The target is transcription elongation factor 1 homolog from Protostomia.

Target sequence: MGRRRSKRKPPPKRKNIEPLETQFNCPFCNHERSCEVKMDRQRNTGRITCRVCLEDFQTAINYLSEAIDVYSDWIDACESANQ

Starting minibinder sequence: DLREKIRELRVEMHHNFQKRIKEIGKIANGEARKAAFKEAVAEFKSYRAKIKALKEELEREEAES

In silico complex, binder last:
Amino acid sequence: MGRRRSKRKPPPKRKNIEPLETQFNCPFCNHERSCEVKMDRQRNTGRITCRVCLEDFQTAINYLSEAIDVYSDWIDACESANQ
Amino acid sequence: DLREKIRELRVEMHHNFQKRIKEIGKIANGEARKAAFKEAVAEFKSYRAKIKALKEELEREEAES
Repeated sequence: MGRRRSKRKPPPKRKNIEPLETQFNCPFCNHERSCEVKMDRQRNTGRITCRVCLEDFQTAINYLSEAIDVYSDWIDACESANQ
Repeated sequence: DLREKIRELRVEMHHNFQKRIKEIGKIANGEARKAAFKEAVAEFKSYRAKIKALKEELEREEAES
């Protein structure tokens, strides 16, 4: 078996792979990309709000937090409330 | 690199869970919908746990520098 493909070096590291999403599907109304996260790093708070059903949630964040982490905390809170 | 691993897990978690939520919205039966949501959340929590562990490790490394 000869060389069927070139030995391609991996491309250089990208500056950014992909930006993380800041809009999410609502777990209550299931409307697509209806939930938006706002990160207030001065107050160390993140807020997520659905524009369709108007459910909202606020949680504490830190320098490693991203919009998806706020959404994740919201999902955990939703599950806990149904206990 | 811990930052890169965290980013990859976040992207994967986001993609999978958003897909699940979209599919759940099409379920008409309330009991089936509730069961599907619980399954999606269980998978989601698995990703969250991995991300949390890596975030804690990253915080330790940065505190040492």

All structures and outcomes described here are computed predictions, and none rests on measurement.

## Variant 1: Ile24Val + Leu58Asn

In the starting binder, Ile24 on helix 1 grazes target Asn30, and Leu58 on helix 2 rests against target Leu64. Ile24Val + Leu58Asn is predicted to give a worse binder, so the starting design remains the incumbent. The variant cannot be placed reliably on the target. Polar asparagine may suit Leu64 poorly, but neither substitution is tested alone.

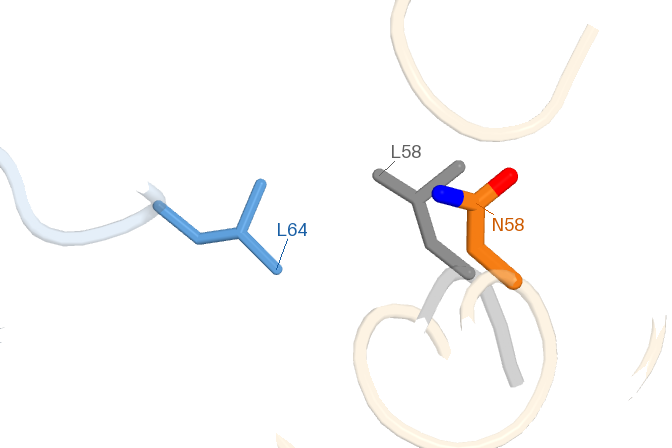
Leu58Asn, overlaid on the earlier design's pose near target Leu64, with the old side chain gray, the new one orange and the target blue. Throughout, dashed lines are the polar contacts of just the one model drawn; a bond that most other predictions lack is treated as absent in the text.

## Variant 2: Arg7Gln + Glu62Asp

Binder Arg7 (helix 1) touches target Ile17 and Glu18 and hydrogen-bonds to the Glu18 backbone, while binder Glu62 (helix 2) packs against and hydrogen-bonds to target Tyr63. Swapped into the incumbent, Arg7Gln + Glu62Asp leaves predicted binding about the same and is not kept. Gln7 touches target Leu20 instead, and Asp62 retains the hydrogen bond, which together may limit the cost of the lost contacts.

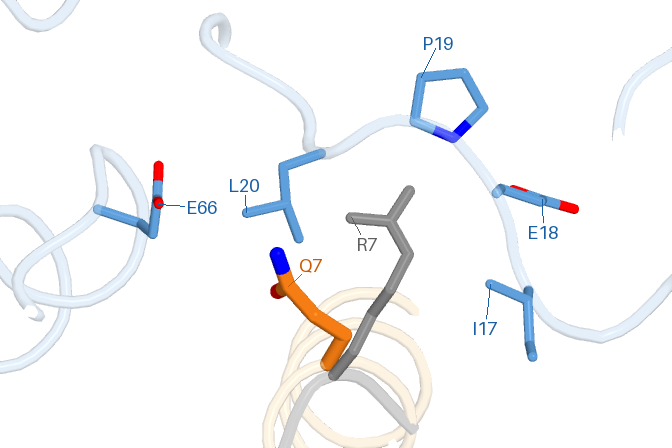
Arg7Gln with target Ile17, Glu18, Pro19, Leu20 and Glu66.

## Variant 3: Lys22Ile

Binder Lys22, on helix 1, forms a salt bridge with target Glu32. Lys22Ile is expected to leave the strength of the complex essentially unchanged, and the incumbent stands. Isoleucine still touches Glu32, and packing appears between binder Gln18 and target Tyr71 and between binder Ile21 and target Pro27. The salt bridge seems either dispensable or offset by these gains.

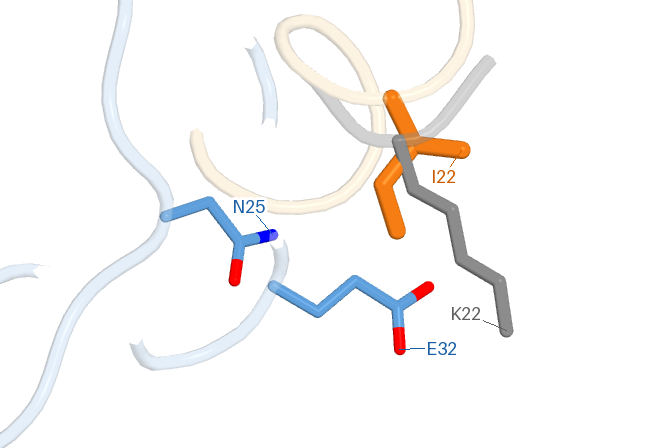
Lys22Ile with target Asn25 and Glu32.

## Variant 4: Arg33Tyr

On helix 2, binder Arg33 hydrogen-bonds to target Asn30. The sequence containing Arg33Tyr is predicted to bind about as tightly as the incumbent and is set aside. Tyrosine bonds to the backbone of target Pro27 instead, apparently an even exchange.

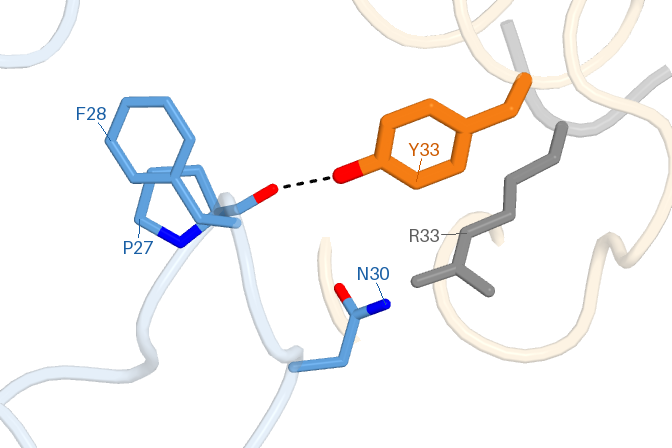
Arg33Tyr with target Pro27, Phe28 and Asn30.

## Variant 5: Lys45Arg

Binder Lys45, on helix 2, makes a salt bridge with Glu79 on a target helix. Lys45Arg makes the design bind better in the prediction, and this variant becomes the incumbent. Arginine forms a salt bridge with target Asp76 and hydrogen-bonds to its backbone while lying against Glu79. Its broad guanidinium group probably engages this acidic surface more fully than the lysine amine can.

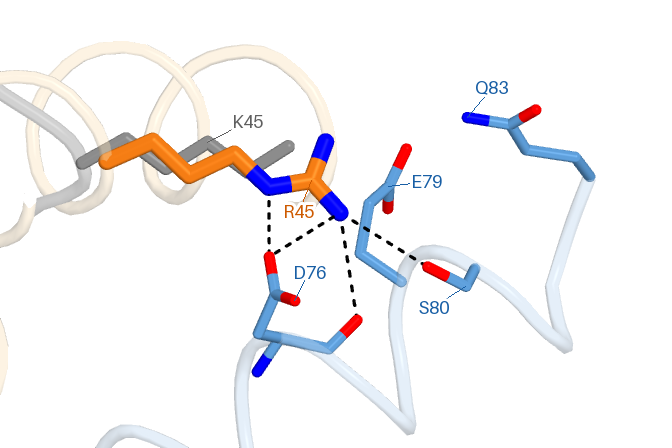
Lys45Arg with target Asp76, Glu79, Ser80 and Gln83.

## Variant 6: Arg7His + Phe44Met

Binder Arg7 contacts target Ile17 and the Glu18 backbone, and binder Phe44 (helix 2) lies against target Ser72 and Ile75. Arg7His + Phe44Met is predicted to yield a better binder, and both substitutions are carried forward. His7 keeps the Ile17 contact and backbone hydrogen bond and adds target Leu20, while Met44 keeps the partners of phenylalanine. Binder Val11 now reaches target Glu18, and target Ser72 gains packing from binder Met13 and a hydrogen bond from binder Arg48. The helices may settle more snugly, although the gain cannot be assigned to either substitution.

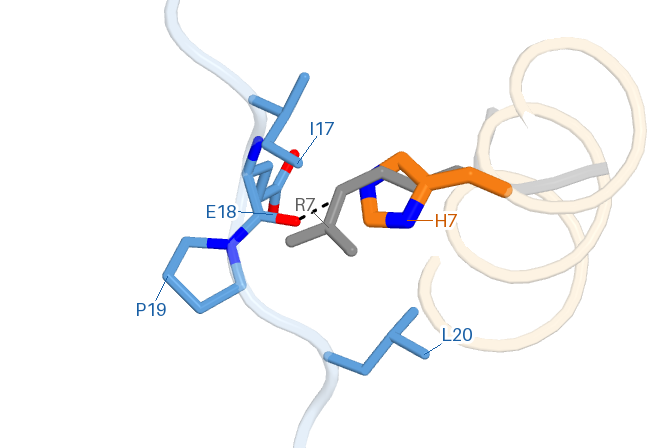
Arg7His with target Ile17, Glu18, Pro19 and Leu20.

## Variant 7: Arg45Met

In the incumbent, Arg45 pairs with target Asp76, touches Glu79 and hydrogen-bonds to Ser80 and the Asp76 backbone. Introduced here, Arg45Met impairs predicted binding and is dropped. Methionine merely rests on Asp76, and binder Arg48 loses its hydrogen bonding to target Ser72. Length without positive charge appears insufficient at this acidic patch.

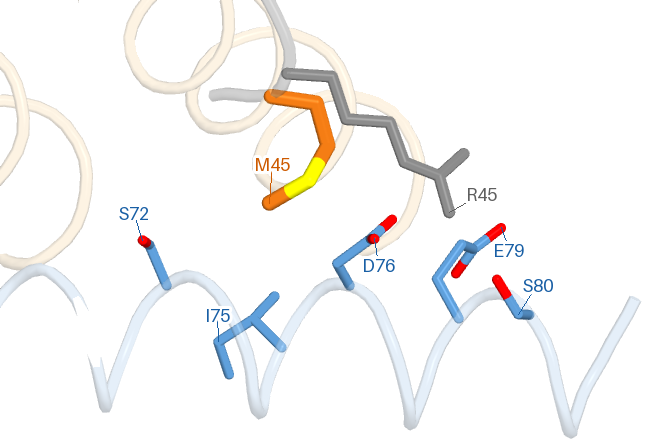
Arg45Met with target Ser72, Ile75, Asp76, Glu79 and Ser80.

## Variant 8: Val41Asp + Glu59Leu

On helix 2, binder Val41 touches target Glu79, while binder Glu59 hydrogen-bonds to target Asn62 and contacts Leu64. Val41Asp + Glu59Leu is expected to weaken the complex and is not adopted. Asp41 brings a negative charge close to target Asp76, and Leu59 lies against target Tyr63 and Leu64 without the hydrogen bond. Charge repulsion is a plausible cause, but the lost bond may also contribute.

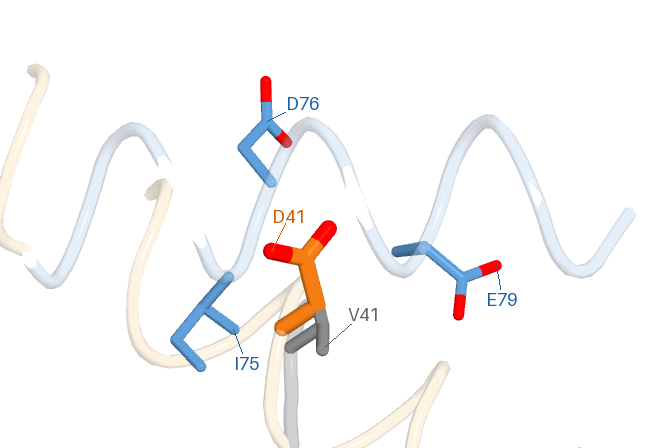
Val41Asp with target Ile75, Asp76 and Glu79.

## Variant 9: Arg10Lys + Lys34Glu

Binder Arg10 (helix 1) sits among target Leu20, Glu66 and Ile68, hydrogen-bonds to the Leu64 backbone and pairs with Asp69. Binder Lys34 (helix 2) only brushes target Asn82. The sequence containing Arg10Lys + Lys34Glu is predicted to bind more loosely, so the incumbent stays. Lys10 preserves the polar interactions but loses Leu20 and Glu66, and Glu34 has no lasting contact. Either poorer packing or added negative charge near an acidic face could be responsible.

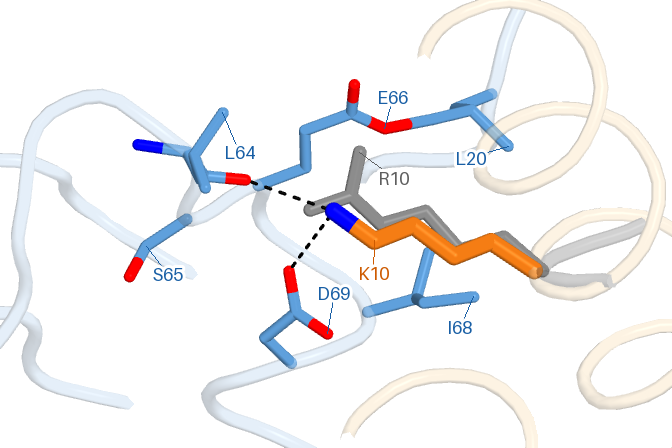
Arg10Lys with target Leu20, Leu64, Glu66, Ile68 and Asp69.

## Variant 10: Met44His

Binder Met44 lies across target Ser72 and Ile75. Met44His makes the design a worse binder in the model and is discarded. Histidine hydrogen-bonds to Ser72 but leaves Ile75, and Ser72 loses its packing with binder Met13 and its side-chain bond to binder Arg48. A polar ring seems a poor replacement for nonpolar contact with Ile75.

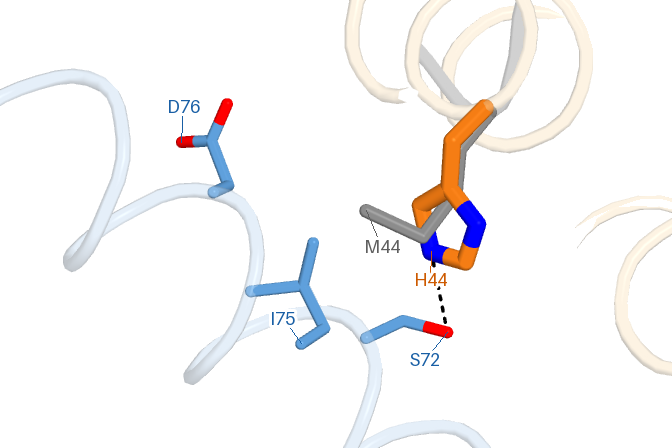
Met44His with target Ser72, Ile75 and Asp76.

## Variant 11: Val11Leu

Binder Val11, on helix 1, touches target Glu18. Val11Leu is predicted to give a better binder and enters the incumbent. Leucine maintains that contact and also reaches target Leu20, so the longer side chain probably buries more hydrophobic surface on this loop.

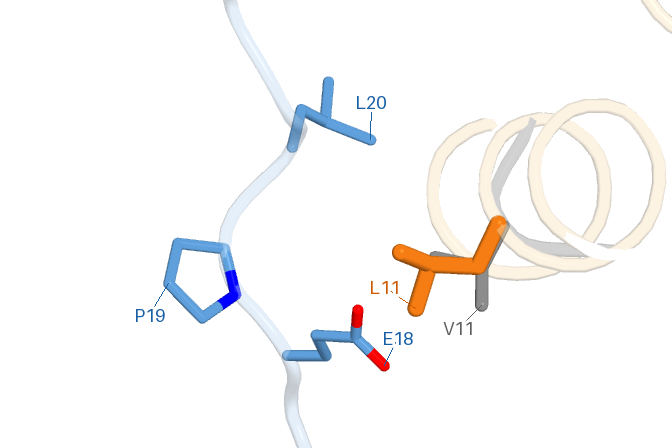
Val11Leu with target Glu18, Pro19 and Leu20.

## Variant 12: Glu31Val

Binder Glu31, on helix 2, has no persistent contact with the target. Placed in the incumbent, Glu31Val does not appreciably alter computed binding and is not retained. Valine also finds no partner, consistent with a position outside the interface.

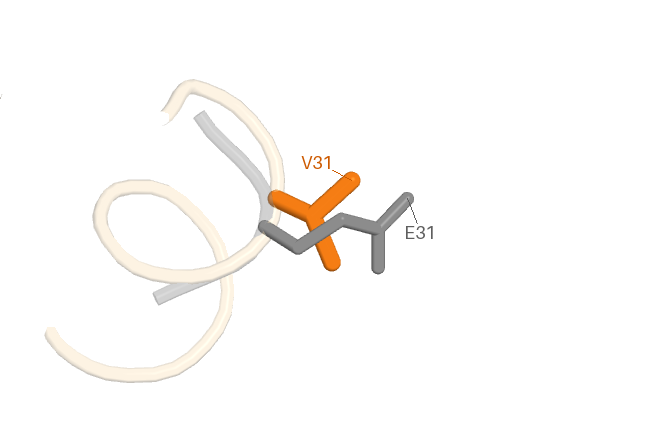
Glu31Val, with no target residue near enough to be drawn.

## Variant 13: His15Arg

Binder His15, on helix 1, hydrogen-bonds to target Glu18. His15Arg is expected to leave the complex about as stable as before, and histidine stays. Arginine makes no steady contact despite the nearby carboxylate, which suggests that the original bond contributes little.

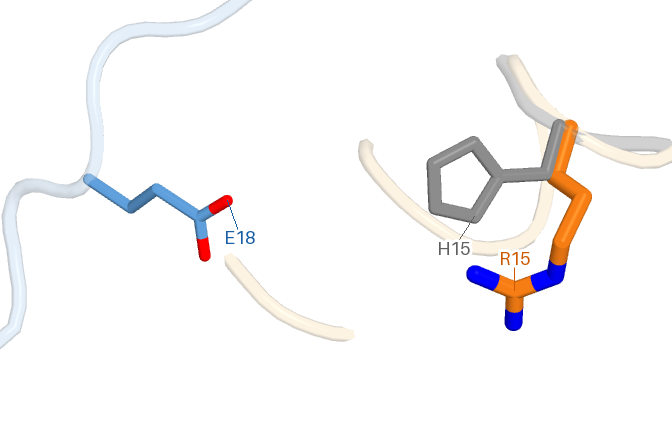
His15Arg with target Glu18.

## Variant 14: Arg48Gly + Glu59Thr

Binder Arg48 (helix 2) forms salt bridges with target Asp73 and Asp76 and hydrogen-bonds to Ser72. Binder Glu59 bonds to target Asn62 and lies against Tyr63 and Leu64. The sequence containing Arg48Gly + Glu59Thr is predicted to bind far more loosely and is rejected. Gly48 has no stable contact, and Thr59 only skims Tyr63 and Leu64. Loss of the arginine network is a likely contributor, and glycine may destabilize the helix, but these effects are not separated from those of Glu59Thr.

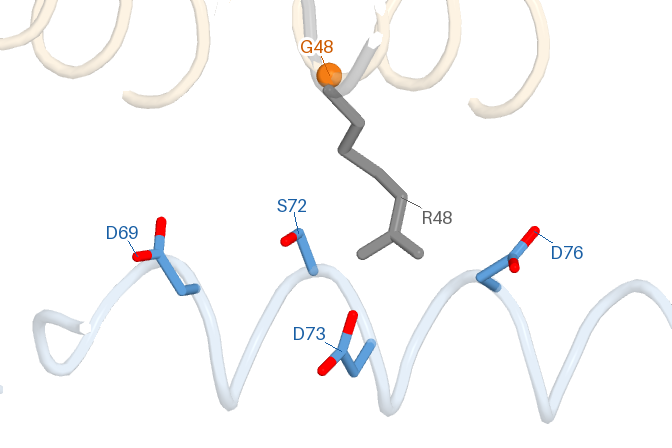
Arg48Gly with target Asp69, Ser72, Asp73 and Asp76.

## Variant 15: Arg10Lys

Binder Arg10, still engaging target Leu20, Leu64, Glu66, Ile68 and Asp69, is now substituted alone. Arg10Lys makes predicted binding far worse, and arginine is retained. Lysine keeps most of these interactions and even forms a salt bridge with Glu66, although binder Glu59 loses its packing against target Tyr63 and Leu64. The contacts do not readily explain so large a penalty. The shape and hydrogen-bonding geometry of the guanidinium group may matter, both here and in variant 9.

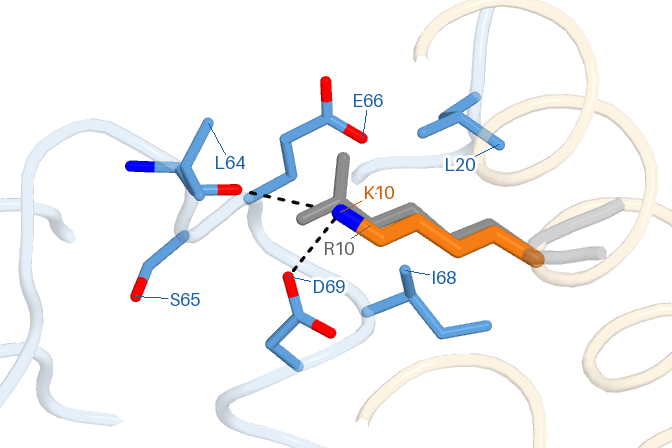
Arg10Lys with target Leu20, Leu64, Ser65, Glu66, Ile68 and Asp69.

## Variant 16: Arg45Lys

Binder Arg45 now pairs with target Asp76 and hydrogen-bonds to Ser80. Arg45Lys, which restores the starting residue, is predicted to give a far worse binder and is not kept. Lysine holds the salt bridge but not the Ser80 bond, and binder Arg48 loses its bond to the backbone of target Ser72. Together with variants 5 and 7, this suggests that the site favors the reach and hydrogen bonding of arginine as well as its charge.

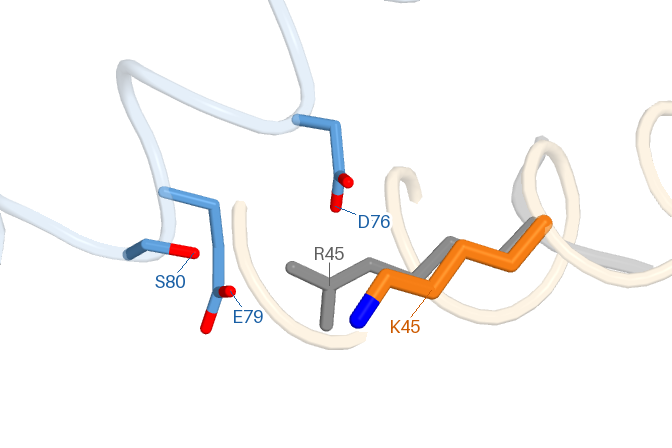
Arg45Lys with target Asp76, Glu79 and Ser80.

## Variant 17: Met44Arg

Binder Met44 still contacts target Ser72 and Ile75. Swapped into the incumbent, Met44Arg greatly impairs modelled binding and is dropped. Arginine touches target Tyr71 and hydrogen-bonds to Ser72 but gives up Ile75. Binder Met13, Gln18 and Ile21 also lose interactions, with target Ser72, Tyr71 and Asn25 respectively. As with histidine, a polar group apparently disrupts a site better filled by a nonpolar one.

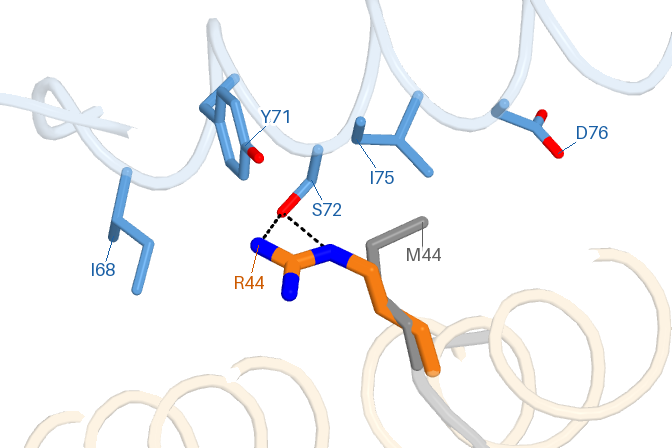
Met44Arg with target Ile68, Tyr71, Ser72, Ile75 and Asp76.

## Variant 18: Leu58Val

Binder Leu58 rests on target Leu64. Leu58Val is expected to leave the strength of the complex roughly unchanged, and the incumbent stands. Valine preserves the contact, although binder Glu59 no longer lies against target Tyr63. A smaller hydrophobic residue appears sufficient here.

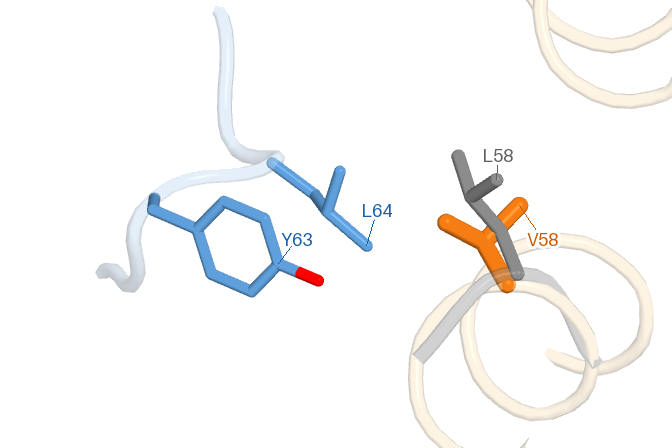
Leu58Val with target Tyr63 and Leu64.

## Resulting design and target preferences

The best design carries Arg7His + Val11Leu + Phe44Met + Lys45Arg. It is predicted to bind far better than the starting design, and its interface is modelled with confidence.

Final sequence: DLREKIHELRLEMHHNFQKRIKEIGKIANGEARKAAFKEAVAEMRSYRAKIKALKEELEREEAES

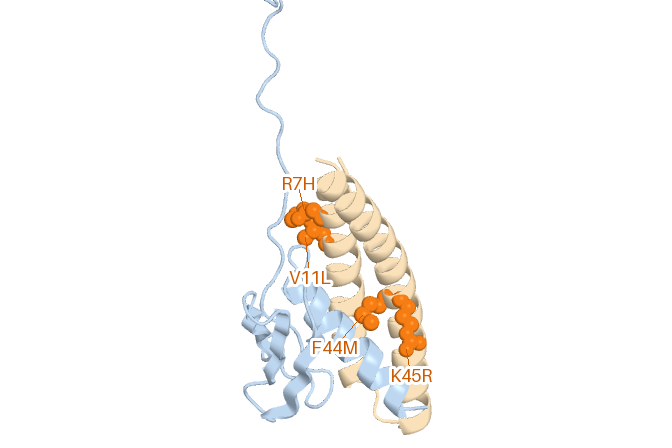
The whole final complex, with the target pale blue, the binder pale orange and the side chains that differ from the start shown as orange spheres.

The predictions favor arginines facing the acidic side of the target helix. Binder Arg10 pairs with target Asp69, binder Arg45 with target Asp76, and binder Arg48 with target Asp73 and Asp76. The evidence is strongest at positions 10 and 45, where even lysine carries a large predicted penalty, whereas Arg48 is removed only alongside another substitution.

Nonpolar contacts complement these charges. The models favor leucine at binder position 11 against target Leu20, a hydrophobic residue such as methionine at 44 against target Ile75, and leucine or valine at 58 against target Leu64. The gain with His7 and Met44 is established only for the pair. Binder His14, Phe17, Gln18 and Lys55 also line the interface but are untested, while positions 15, 22, 31 and 33 tolerate the substitutions tried.

The predictions argue against replacing the arginines that face the acidic helix and against polar or charged residues at binder position 44. Less certainly, because the evidence comes from paired substitutions, they also disfavor an acid at 41, a polar residue at 58 and the loss of glutamate at 59.